# Tuning a minibinder for a DUF4314 domain-containing protein

The target is a DUF4314 domain-containing protein from Bacillota.

Target sequence: MNNFPSKDTVERIRKQYPTGTRVELVHMNDPYSKLRPGDQGTVDFVDDTGTIFCSWDIGSSLGVVYGEDAVRKL

Starting binder: SMSIEEKLEEYAKVFKRMGVPFEEIVEIIKKGKGKSIREIARNLHEFLKKHGVEISVKRIMLGFSYLIELVKKQ

All structures and binding outcomes here are computed predictions, with no experiment behind them.

## Step 1: G63M

Q: Quick sanity check on G63M: gain, loss, or wash?

A: A predicted gain. In binder helix 4, Gly63 only grazes target Asp47, Thr51, Phe53 and Val65. Methionine settles against target Phe53, Leu62 and Gly63, probably filling a hydrophobic space that glycine leaves empty. G63M joins the baseline, the best design so far.

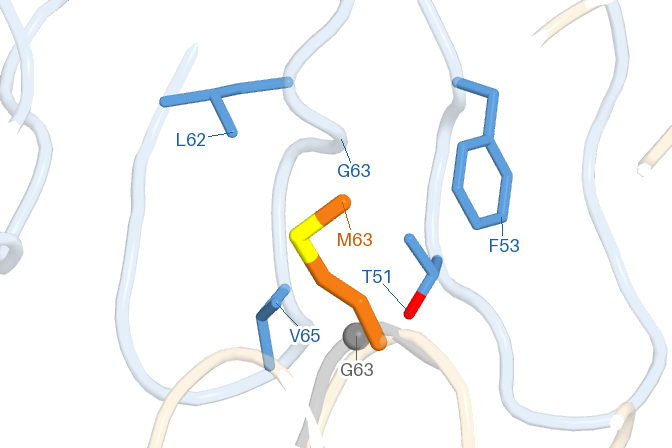
G63M with target Thr51, Phe53, Leu62, Gly63 and Val65, showing the old residue in gray, the new in orange and the target in blue. Here and below, any dashes link polar atoms that lie close in one sampled model; the discussion ignores those that don't recur across predictions.

## Step 2: R17W

Q: True or false: R17W would cost the binder some of its binding.

A: True, and the predicted loss is large. Arg17 in binder helix 1 forms a salt bridge with target Asp44 and a hydrogen bond with target Ser55. With tryptophan, no reliable binding arrangement emerges. A bulky, uncharged ring seems ill suited to this polar patch, and Arg17 stays.

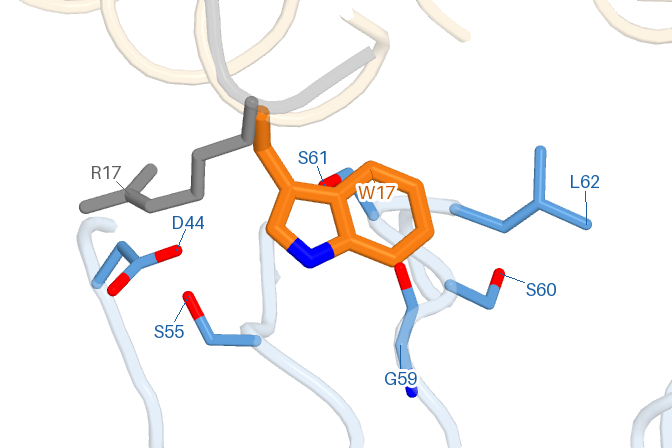
R17W overlaid on the baseline's pose, near target Asp44, Ser55 and Ser61.

## Step 3: M18L

Q: What would you expect if M18L were applied to the binder?

A: Expect weaker binding. Met18 in binder helix 1 rests against target Ser61, which the shorter, branched leucine hardly reaches. Binder Arg17 picks up packing with that serine, apparently without making up the difference. Met18 stays.

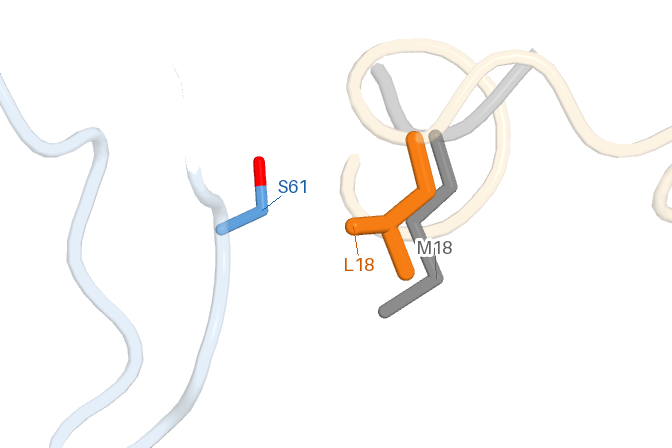
M18L beside target Ser61.

## Step 4: K58N

Q: Does K58N do anything to binding at all?

A: Not really; it is predicted to be neutral. Lys58 in binder helix 4 forms a salt bridge with target Glu68, while asparagine finds no lasting partner. The bridge seems to add little, as is common when water competes for the charges. The baseline is unchanged.

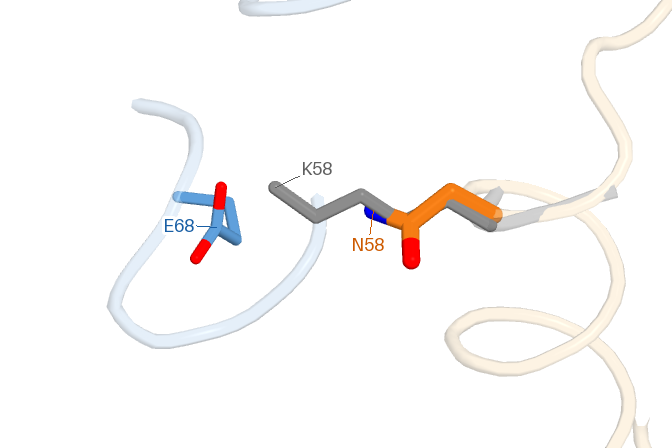
K58N beside target Glu68.

## Step 5: E54I

Q: Is the E54I variant a stronger binder?

A: No, it is modelled to bind about as well. Glutamate and isoleucine in this binder loop both lean on target Tyr32, suggesting that the contact needs no charge. Glu54 stays.

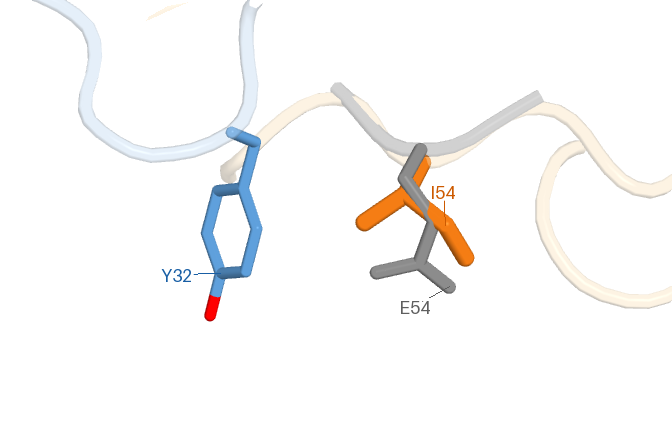
E54I beside target Tyr32.

## Step 6: I55L

Q: Pick the word for the I55L variant's binding: stronger or weaker?

A: Neither; the predictions are about equal. Both isomers in this binder loop offer a similar hydrophobic surface to target Leu62. Binder Arg59 loses its packing against target Met28 at no evident cost. Ile55 stays.

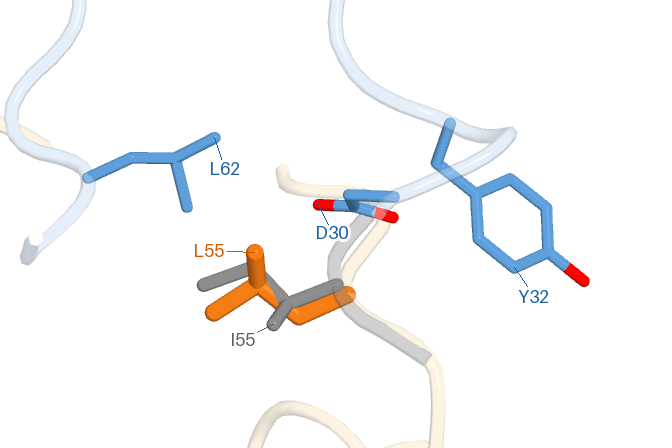
I55L with target Asp30, Tyr32 and Leu62.

## Step 7: Y66F

Q: A quick check on Y66F: gain, loss, or wash?

A: A predicted wash. Tyr66 in binder helix 4 lies against target Asp48 and Thr49 and hydrogen-bonds to the aspartate. Phenylalanine keeps the packing but lacks the hydroxyl, so the bond looks dispensable. The baseline keeps tyrosine.

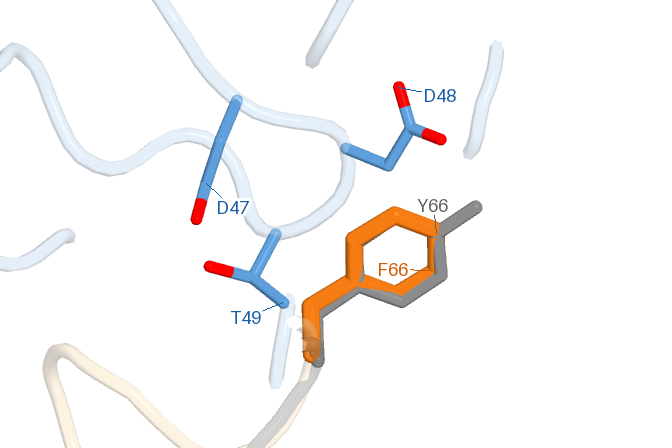
Y66F with target Asp47, Asp48 and Thr49.

## Step 8: Y66L

Q: True or false: Y66L would cost the binder some of its binding.

A: False; predicted binding is retained. Leucine still touches target Asp48, but gives up the hydrogen bond and the contact with target Thr49. Even the aromatic ring appears optional here. Tyr66 again stays.

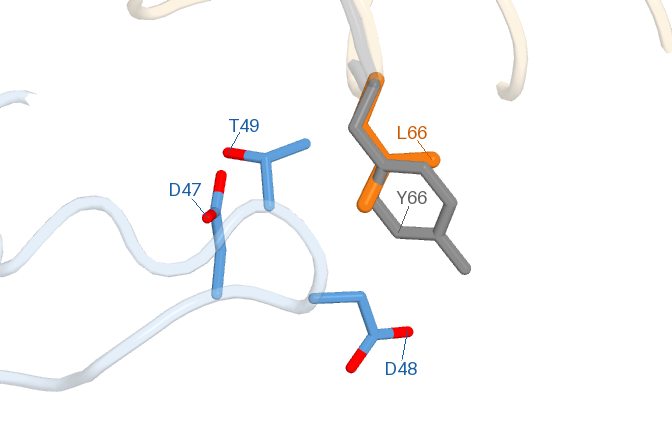
Y66L with target Asp47, Asp48 and Thr49.

## Step 9: Y11R

Q: What would you expect from a binder carrying Y11R?

A: Expect much weaker binding. Tyr11 in binder helix 1 nestles against target Phe45, Asp47 and Phe53 and hydrogen-bonds to the aspartate. The arginine variant cannot be placed on the target with confidence. Arginine could in principle pair with an aspartate, but it probably cannot replace a ring fitted against the phenylalanines. Tyr11 stays.

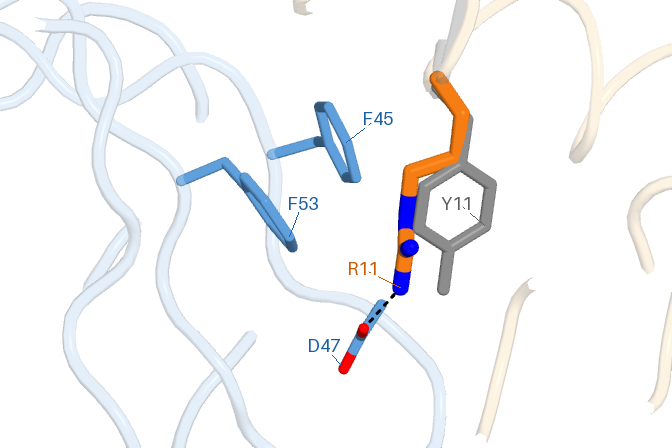
Y11R with target Phe45, Asp47 and Phe53.

## Step 10: H45F

Q: Does H45F make any difference to binding?

A: Not really, by the prediction. His45 in binder helix 3 sits against target Tyr32, which phenylalanine only brushes. This contact seems to carry little weight, and the mutation is left out.

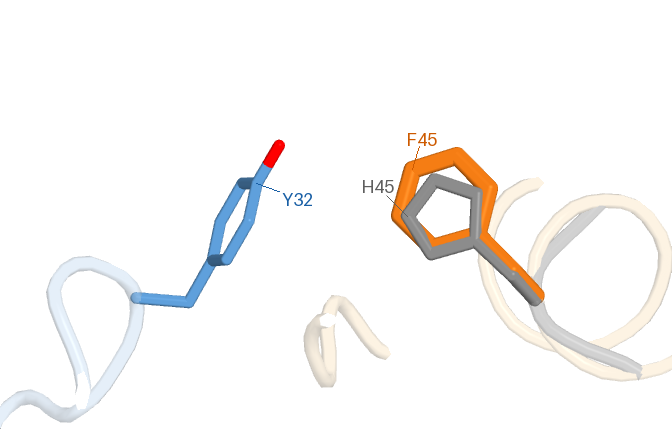
H45F beside target Tyr32.

## Step 11: R59K

Q: Is the R59K variant a stronger binder?

A: Yes, it is predicted to be stronger. Arg59 in binder helix 4 forms salt bridges with target Asp30 and Asp69, hydrogen-bonds to the target backbone at Asn29 and Gly63, and lies against target Met28, Asp30 and Leu62. Lysine keeps just the Asp69 bridge and the Asp30 packing.

Nearby, however, binder Ser56 gains a backbone hydrogen bond to target Asp30 and a contact with target Pro31. Perhaps the slimmer cation lets this loop seat better, though the contacts alone do not settle it. R59K joins the baseline.

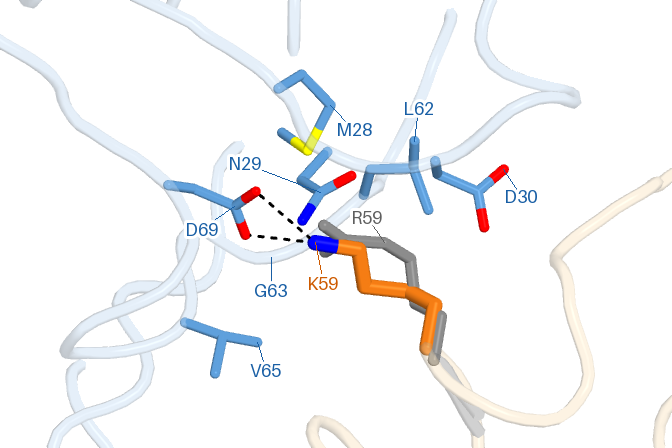
R59K with target Met28, Asn29, Asp30, Leu62, Gly63 and Asp69.

## Step 12: K7R and K59M

Q: Pick the word for binding with K7R and K59M together: stronger or weaker?

A: Weaker, by a wide predicted margin. In binder helix 1, Arg7 preserves the salt bridge that Lys7 makes with target Asp48. Binder Met59 touches target Asp30 and Val65 but loses lysine's bridge to target Asp69, and binder Ser56 slips off target Pro31. Removing a positive charge beside these aspartates is the likelier cause, although neither mutation is tried alone. Both are dropped.

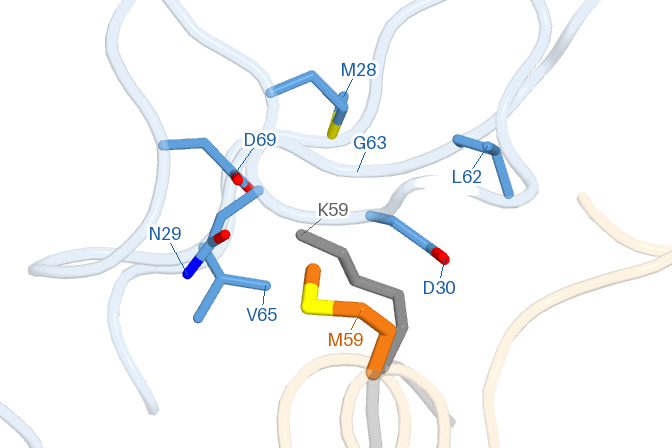
K59M with target residues including Asp30, Val65 and Asp69.

## Step 13: K58E

Q: Quick sanity check on K58E: gain, loss, or wash?

A: A predicted loss. Glutamate gives up the bridge to target Glu68 and makes no stable contact in return, while binder Met18 loses its hold on target Ser61. Since asparagine removes the same bridge harmlessly in step 4, the trouble is plausibly a negative charge facing an acidic surface. Lys58 stays.

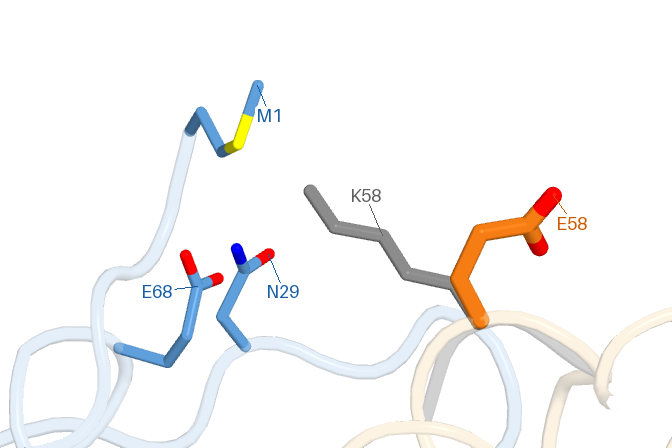
K58E with target Met1, Asn29 and Glu68.

## Step 14: K7Y and S65A

Q: True or false: K7Y with S65A would cost the binder some of its binding.

A: False; predicted binding improves. Binder Tyr7 trades lysine's salt bridge with target Asp48 for hydrogen bonds to target Arg14 and Asp48, and lays its ring along target Phe45, Asp47 and Asp48. In binder helix 4, Ala65 touches target Phe4 as serine does.

Elsewhere, binder Tyr66 shifts some packing from target Thr49 to Asp47, and binder Val14 and Met63 lose contact with target Phe45 and Gly63, respectively. The new tyrosine contacts offer a plausible explanation, but the gain can only be credited to the pair. Both join the baseline.

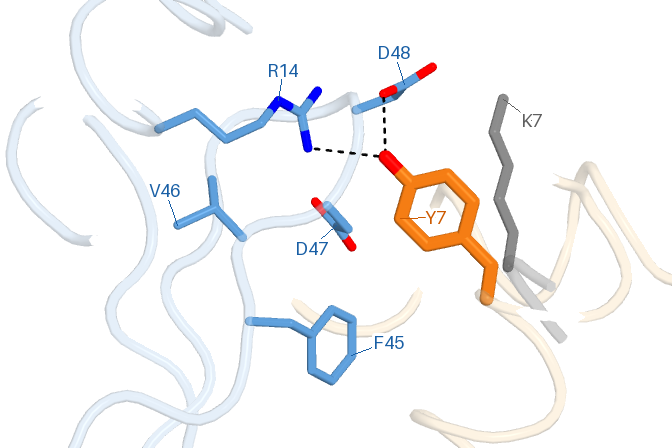
K7Y with target Arg14, Phe45, Val46, Asp47 and Asp48.

## Step 15: R17H and Y66D

Q: What would you expect if R17H and Y66D were applied together?

A: Expect weaker binding. Binder His17 touches target Ser55 and Gly59 and keeps a hydrogen bond to target Ser61, but loses arginine's bridge to target Asp44 and its bond to Ser55. Binder Asp66 lies against target Asp47, Asp48 and Thr49 and bonds to the Asp48 backbone, yet it puts a negative charge beside those aspartates, where tyrosine is neutral. Either change could be responsible, and neither is kept.

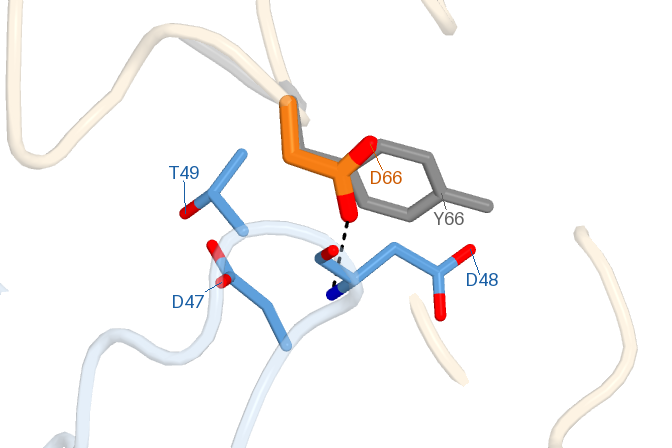
Y66D with target Asp47, Asp48 and Thr49.

## Step 16: F64R

Q: Does F64R do anything to binding at all?

A: Yes, it is predicted to weaken it greatly. Phe64 in binder helix 4 rests on target Phe53, and the arginine variant yields no trustworthy complex. A charge probably disrupts the hydrophobic cluster there. Phe64 stays.

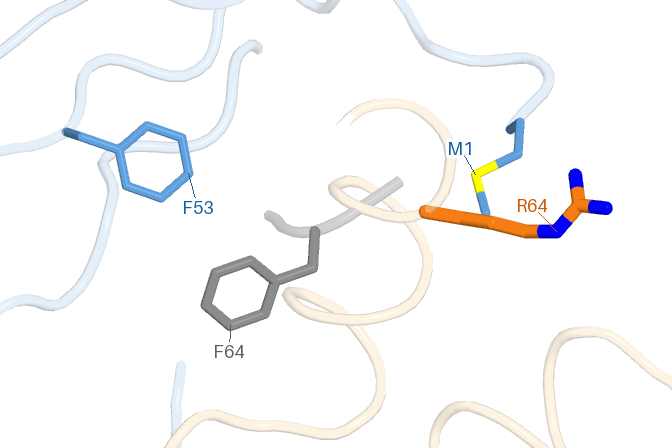
F64R overlaid on the baseline's pose, with target Met1 and Phe53.

## What this target wants from a binder

The best design carries K7Y, R59K, G63M and S65A, and is predicted to bind far better than the start.

Final binder: SMSIEEYLEEYAKVFKRMGVPFEEIVEIIKKGKGKSIREIARNLHEFLKKHGVEISVKKIMLMFAYLIELVKKQ

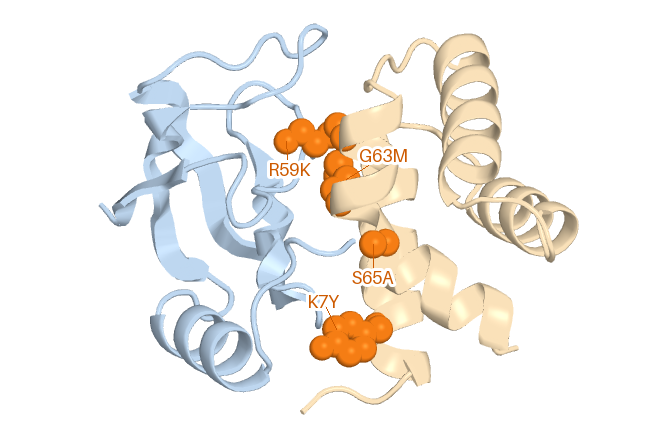
The final complex, with the target in pale blue, the binder in pale orange and the mutated side chains as orange spheres.

The predictions favor hydrophobic cover over target Phe53, supplied by binder Tyr11, Val14, Met63 and Phe64. Methionine does better than glycine at binder position 63, and arginine is best avoided at 11 and 64. Binder Tyr7, favored together with Ala65, extends the packing across target Phe45, Asp47 and Asp48.

Around that core, they favor well-placed positive charges: binder Arg17 facing target Asp44, and lysine over arginine at binder position 59, facing target Asp69. Every variant that removes either charge fares worse, though only R17W does so as a lone mutation. At binder position 18, methionine is preferred to leucine beside target Ser61.

Binder positions 45, 54 and 55 tolerate the swaps tried, and 58 and 66 accept the uncharged replacements. The predictions argue against an acidic side chain at 58, and possibly at 66, where it would face the target's own negative charges.